A surface rich in methionine poses an awkward problem in recognition. Its greasy, flexible side chains can settle against many shapes, yet a binder has to find one definite fit. Such a site lies on the target here, an archaeal putative zinc ribbon domain-containing protein, and the binder is a 124-residue nanobody. All structures and effects on binding are computed estimates, untested by experiment.

Target sequence: MVDCESCGMPMEKLGDFGGGKMENRFCVHCCDGEGNLKSREEVRSGMARFMMSPEGETMLGRKIESIEEAEKLAEAHMSNMPAWKD

Starting nanobody: QVQLVESGGGLVQTGDSLRLSCAASGRTSSIRGMGWFRQAPGKERELVAAILRLFSATYYADFAKGRFTISRDNAKNMLYLRMSSLKPEDTAVYYCAASRKNKYSSRPEDYDYWGQGTQVTVSS

Predicted starting complex, target first:
Amino acid sequence: MVDCESCGMPMEKLGDFGGGKMENRFCVHCCDGEGNLKSREEVRSGMARFMMSPEGETMLGRKIESIEEAEKLAEAHMSNMPAWKD
Amino acid sequence: QVQLVESGGGLVQTGDSLRLSCAASGRTSSIRGMGWFRQAPGKERELVAAILRLFSATYYADFAKGRFTISRDNAKNMLYLRMSSLKPEDTAVYYCAASRKNKYSSRPEDYDYWGQGTQVTVSS
């Protein structure tokens, strides 16, 4: 099991990897249909929406009340990820 | 097969600050969340603060809010708890704990790895 270098989500099975390619550094959620990394803005927005979803609320153990808060948290997290640190 | 070793405990005065450290070693890539728990004599082990690997989300028990800060240094595999404005009721053994789950929990039974604990004693 390895972590997506864009968002940090764990990747275990083939369907977790972008483009269905086990060598991909990035997960299916951070990639387009061809397995290429999305823009920083697209990844941030997707991550923020996940944080606000029922699944995100369960994982975090709390409710994120605004999209602005979620995007701020997503940006702070991404700035530490290998794909986005620079 | 993760080892956790706490340090930084000791005897301090009311109002003092203290920083606890927890060094993680072994299969640290399996760690998805970490936390500090404490146990005072005659009481159950209780969560002080927790931090998830994903989103670096932090959580604090009510008694810790505004006084304690949890932080993590991923490069050094270190977890920290900075405690300020310490009170006698903060006297306890403080434990570092780690979980393989991508989910917050305040329950000790949800943590897979534990340190030996470090004593913090706050005198009046």

Residues are numbered sequentially along each chain, without an antibody numbering scheme. Every swap is in the nanobody, and each mutant is built from and compared with the running best. At first that is the starting design, which has no reliably predicted position on the target.

## Mutant 1: F55W

The predicted consequence of F55W, in CDR2, is weakened binding. Tryptophan keeps the position aromatic while adding bulk, but neither version docks convincingly, so contacts cannot explain the loss. Phe55 stays.

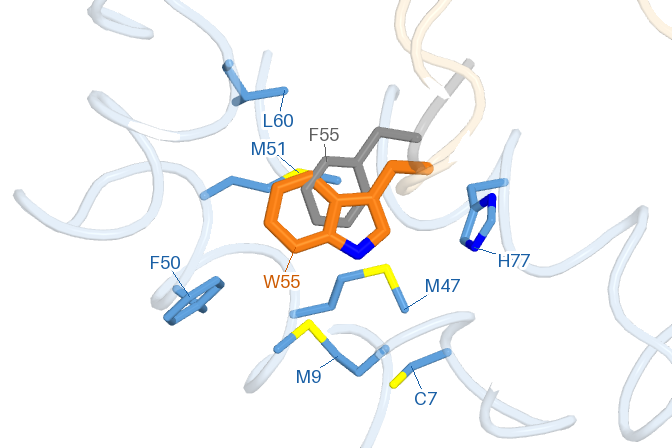
F55W, with the old side chain in gray, the new in orange, and target residues including Met47, Phe50 and His77 in blue. Here and below, any dashes link polar atoms that lie close in one sampled model; a bond that most other predictions lack is treated as absent in the text.

## Mutant 2: R53N and L54F

Together, R53N and L54F push predicted binding downward. The pair removes a positive charge from CDR2 and enlarges the neighboring hydrophobic side chain. The placement remains uncertain, neither swap can be blamed alone, and both are dropped.

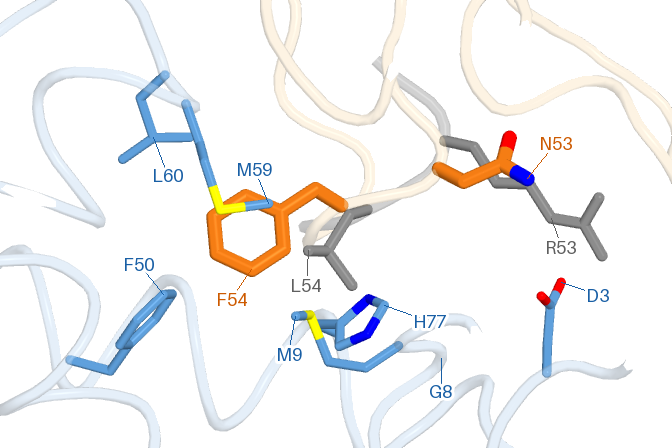
R53N and L54F near target Asp3, Met9, Leu60 and His77.

## Mutant 3: F55I and Y104W

For F55I with Y104W, the model indicates impaired binding to the target. CDR2 loses an aromatic ring while CDR3 receives a larger one. With no dependable complex to inspect, the cause is unresolved, and the starting design remains the running best.

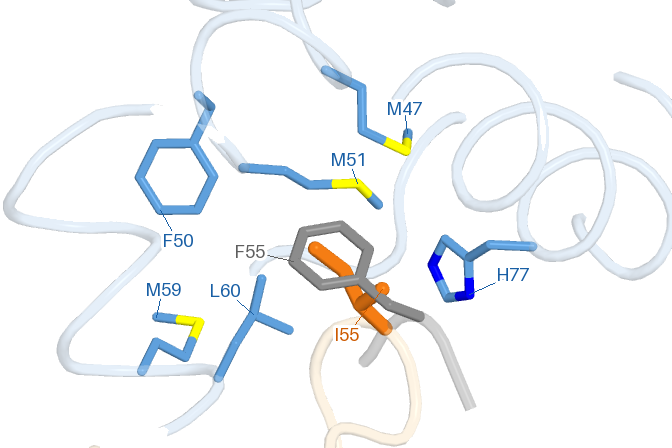
F55I near target Met47, Phe50, Met51 and Leu60.

## Mutant 4: A57M

Predicted binding strength for the A57M variant is higher than for the running best. The nanobody now takes up a well-defined position, with Met57 of CDR2 against target Leu60 and Leu73. Methionine's long, pliable side chain plausibly reaches a hydrophobic patch that alanine's methyl group cannot. A57M is carried forward.

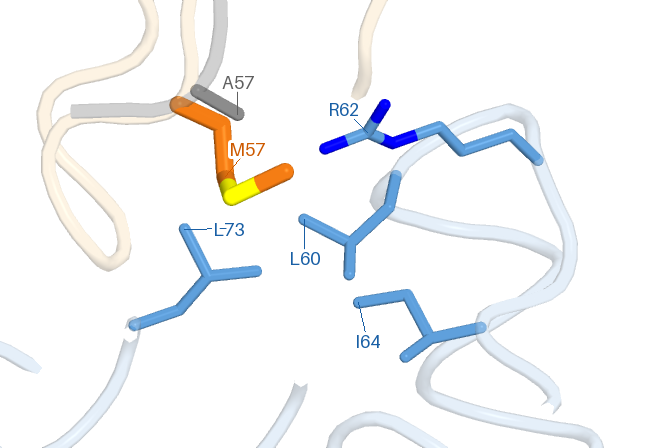
A57M beside target Leu60, Arg62, Ile64 and Leu73.

## Mutant 5: T58E

The expected consequence of T58E is essentially preserved binding. Neither threonine nor glutamate at this CDR2 position keeps up a contact with the target, which may be why an added negative charge matters so little. The running best retains Thr58.

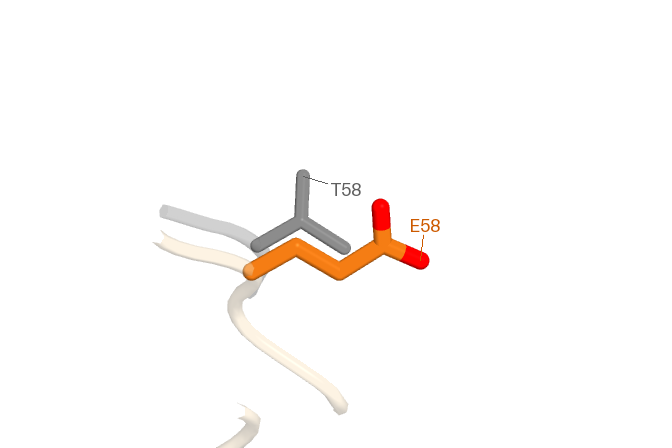
T58E, with no target residue near enough to be drawn.

## Mutant 6: L52G and S56F

L52G and S56F, both in CDR2, push modeled binding sharply downward. Beforehand, the binder's Leu52 rests on target Leu60 and its Ser56 grazes target His77. Afterward, no trustworthy docking remains. Glycine may remove hydrophobic support and loosen the loop, or phenylalanine may crowd the interface, but the effects cannot be separated. Both are discarded.

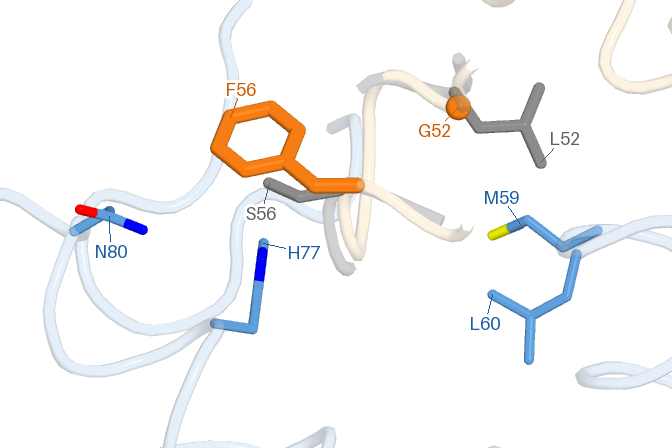
L52G and S56F near target Met59, Leu60, His77 and Asn80.

## Mutant 7: Y59N

For Y59N, the model reports improved binding to the target. Tyrosine at this CDR2 position hydrogen-bonds to the backbone of target Leu60 and leans on target Arg62. Asparagine keeps the bond but lies against target Gly61.

Making that bond with a shorter side chain may let the loop settle differently. The binder's Phe55 gains contact with target Leu60, its Met57 trades target Leu73 for Ile64, and its Thr58 backbone hydrogen-bonds to target Arg62. Binder Leu54 and Asn102 both leave target Met59. Y59N joins the running best.

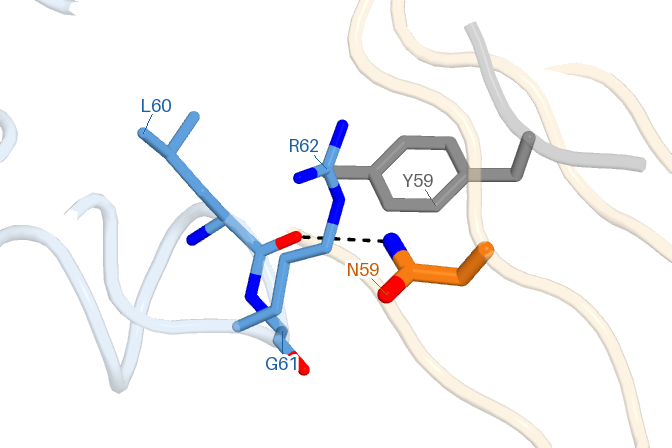
Y59N alongside target Leu60, Gly61 and Arg62.

## Mutant 8: F55V and K103F

Computed binding strength for the variant with F55V and K103F is far lower than for the running best. The binder's Phe55 normally sits among target Met47, Phe50, Met51, Leu60 and His77, with its backbone hydrogen-bonded to that histidine, while Lys103 of CDR3 touches target Met59. The mutant has no settled position. Valine is probably too short to fill the ring's pocket, although K103F may also contribute. Neither is kept.

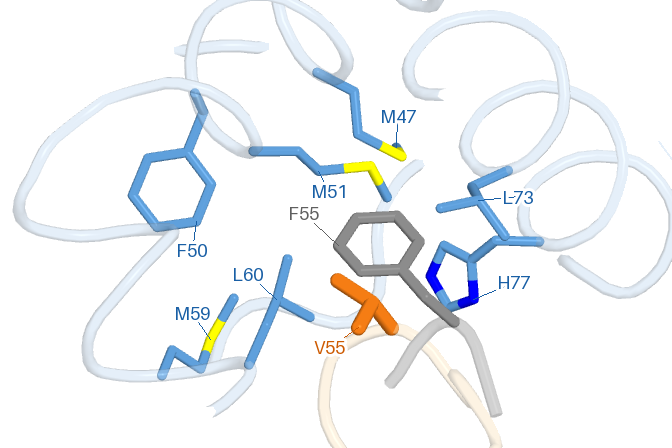
F55V among target Met47, Phe50, Met51, Leu60 and His77.

## Mutant 9: N102M

The modeled consequence of N102M, in CDR3, is strengthened binding. Both side chains lie against target Pro10, and the only new contact is between binder Leu54 and target His77. Methionine likely suits proline's nonpolar ring better than an amide, which gives up favorable interactions with water when buried. N102M is retained.

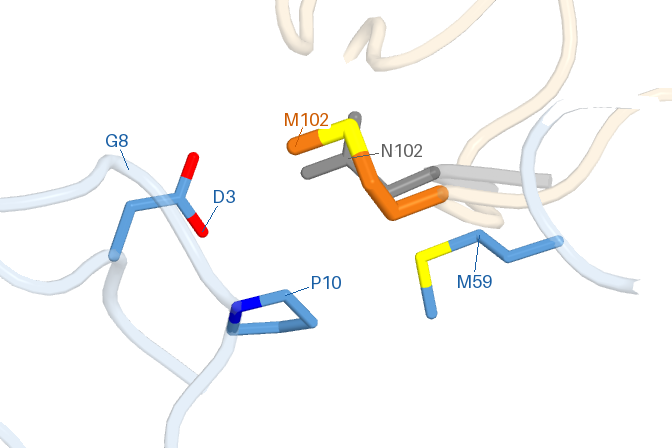
N102M near target Asp3, Gly8, Pro10 and Met59.

## Mutant 10: Y104L

Y104L drives predicted binding steeply downward. Tyr104 of CDR3 covers target Leu60 and Gly61 and shares a backbone-to-backbone hydrogen bond with target Met59. Leucine keeps that bond and the Leu60 contact but misses Gly61.

Target Leu60 also loses its contacts with binder Leu52 and Phe55 and its hydrogen bond with binder Asn59. New contacts with target Met59 and Leu73 apparently do not compensate, suggesting that the flat ring helps seat both loops. Tyr104 stays.

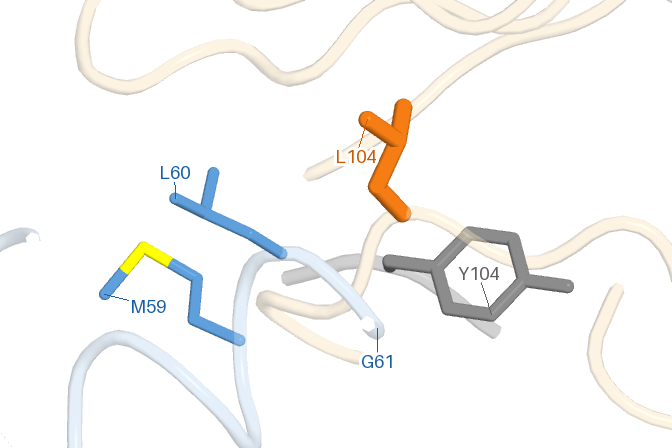
Y104L beside target Met59, Leu60 and Gly61.

## Mutant 11: R32Y and T58E

The model's output for R32Y with T58E is improved binding to the target. In CDR1, Arg32 forms a salt bridge with target Asp3. Tyrosine replaces this with a hydrogen bond and lays its ring against target Met1, Asp3 and Pro10. Binder Phe55 additionally reaches target Ala74, and binder Met102 reaches target Met9.

Binder residue 58 only brushes target Arg62 in either form. Since T58E alone is about neutral in an earlier background, tyrosine's blend of polar and nonpolar contact is the likelier cause, though R32Y is not tested alone. Both swaps go forward.

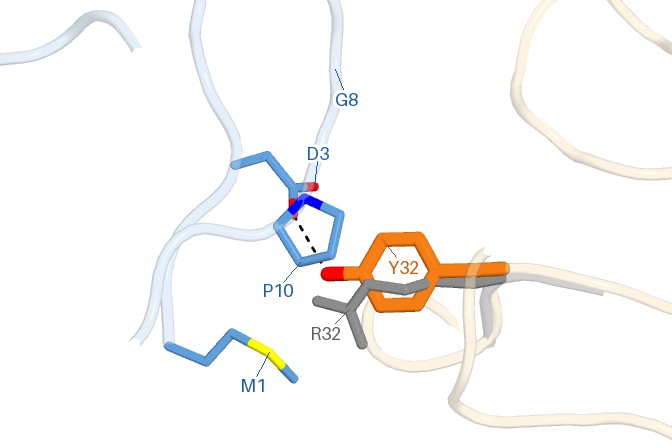
R32Y near target Met1, Asp3, Gly8 and Pro10.

## Mutant 12: N59Y

Expected binding strength for the N59Y variant is much lower than for the running best. The restored tyrosine still hydrogen-bonds to the backbone of target Leu60, but rests on that residue instead of Gly61. Elsewhere, binder Tyr32 loses its hold on target Asp3, and binder Leu54 leaves target His77. As with mutant 7, the inference is that the shorter side chain permits a better overall fit. Asn59 remains.

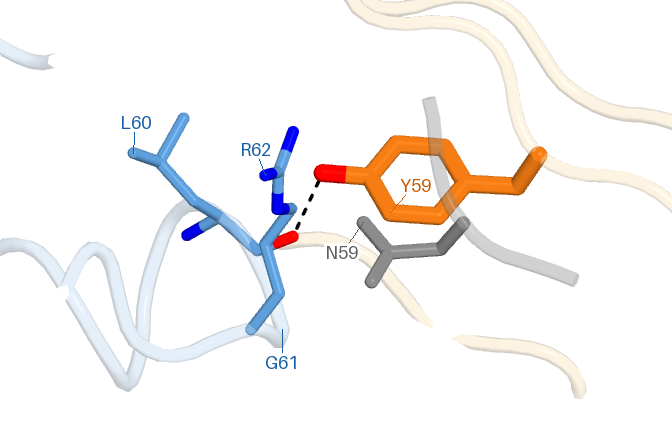
N59Y alongside target Leu60, Gly61 and Arg62.

## Mutant 13: F55Y and Y104N

The computed consequence of F55Y with Y104N is greatly weakened binding. Binder Tyr55 keeps the backbone hydrogen bond to target His77 but loses phenylalanine's contacts with target Met47 and Ala74. Binder Asn104 retains the backbone bond with target Met59 and adds a hydrogen bond to the backbone of target Leu60, yet no longer covers Gly61. Binder Asn59 loses both its contacts.

A hydroxyl may be unwelcome in the greasy pocket, or the missing CDR3 ring may unseat the interface. The pair leaves this open, and both are dropped.

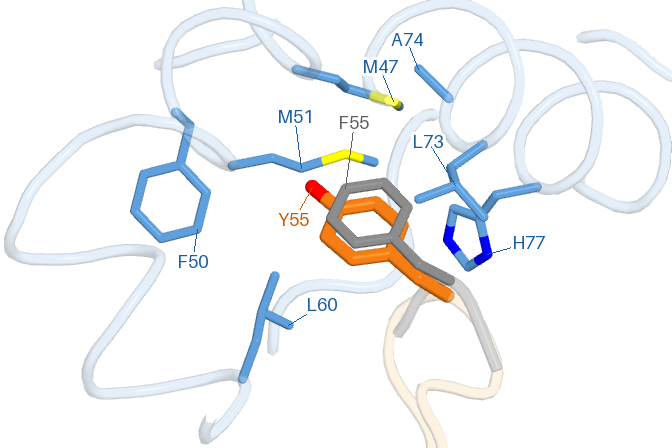
F55Y among target Met47, Met51, Leu60, Ala74 and His77.

## Mutant 14: Y104T

Y104T sends expected binding far downward. Where tyrosine lies along target Met59, Leu60 and Gly61, the threonine mutant cannot be placed reliably. Small and branched, threonine offers a hydroxyl but little flat surface. Taken with Y104L, this points to a need for tyrosine's shape and reach. The running best is unchanged.

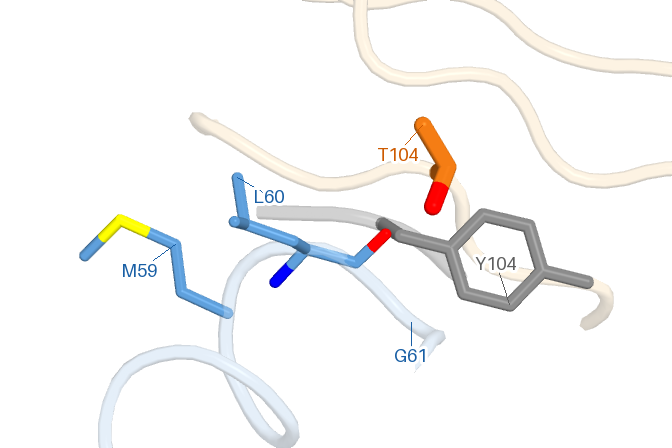
Y104T, overlaid on the earlier design's pose, beside target Met59, Leu60 and Gly61.

## Mutant 15: L52M

For L52M, the model returns impaired binding to the target. Methionine touches target Leu60 just as leucine does, but the surroundings shift. Binder Tyr32 abandons target Asp3 for Met59, binder Arg53 meets target Met1, and binder Leu54 loses target His77. Leucine's compact branch may hold the loops in better register than a flexible chain does. The swap is set aside.

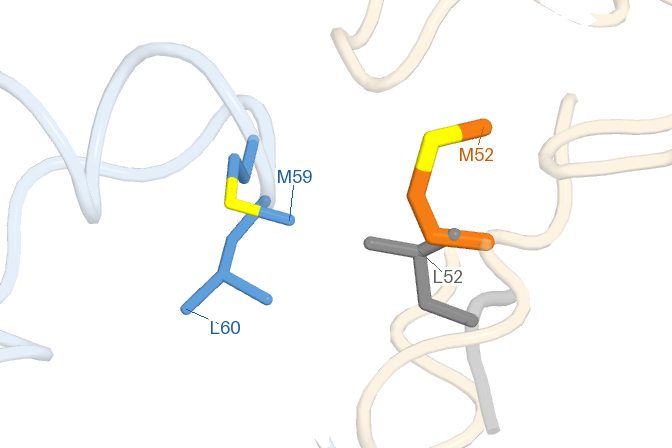
L52M next to target Met59 and Leu60.

## Mutant 16: L52F

Modeled binding strength for the L52F variant is lower than for the running best. Leucine's contact with target Leu60 disappears, and phenylalanine finds no lasting replacement. Since methionine also falls short, shape seems to matter here beyond hydrophobicity. Leu52 stays.

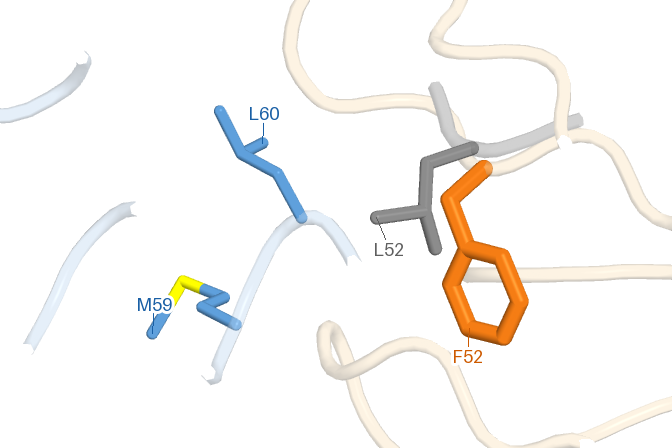
L52F next to target Met59 and Leu60.

## What this target wants

The overall best is mutant 11, which carries R32Y, A57M, T58E, Y59N and N102M. It is predicted to bind far better than the starting design, through a confidently modeled interface.

Final nanobody: QVQLVESGGGLVQTGDSLRLSCAASGRTSSIYGMGWFRQAPGKERELVAAILRLFSMENYADFAKGRFTISRDNAKNMLYLRMSSLKPEDTAVYYCAASRKMKYSSRPEDYDYWGQGTQVTVSS

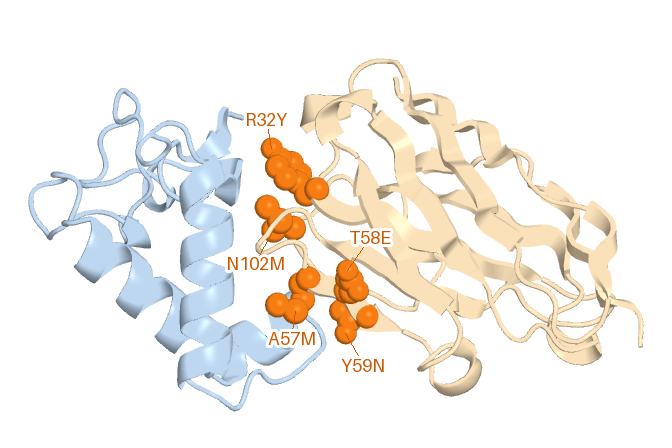
The whole final complex, with the target in pale blue, the binder in pale orange, and side chains that differ from the start as orange spheres.

The predictions favor a binder that surrounds target Leu60 with closely fitted nonpolar side chains. CDR2 supplies most of them: branched Leu52 and Leu54, a long Met57 extending toward target Ile64, and the unsubstituted ring of Phe55 among target Met47, Met51, Ala74 and His77.

Along the target backbone from Met59 to Gly61, they favor a short hydrogen-bonding amide at binder position 59 and a tyrosine at 104. Near the target's N-terminus, binder Met102 provides nonpolar cover for target Met9 and Pro10, while target Asp3 takes a hydrogen bond from binder Tyr32 and a salt bridge from binder Arg53. Binder position 58 accepts either threonine or glutamate.

The models argue against shrinking the binder's Tyr104, restoring tyrosine at 59, or exchanging Leu52 for a longer or aromatic side chain. Every mutant that replaces Phe55 also fares worse, although most carry a second swap. Even on this greasy surface, predicted binding depends on side-chain shape, and a swap that keeps its own contact can still disturb others across the interface.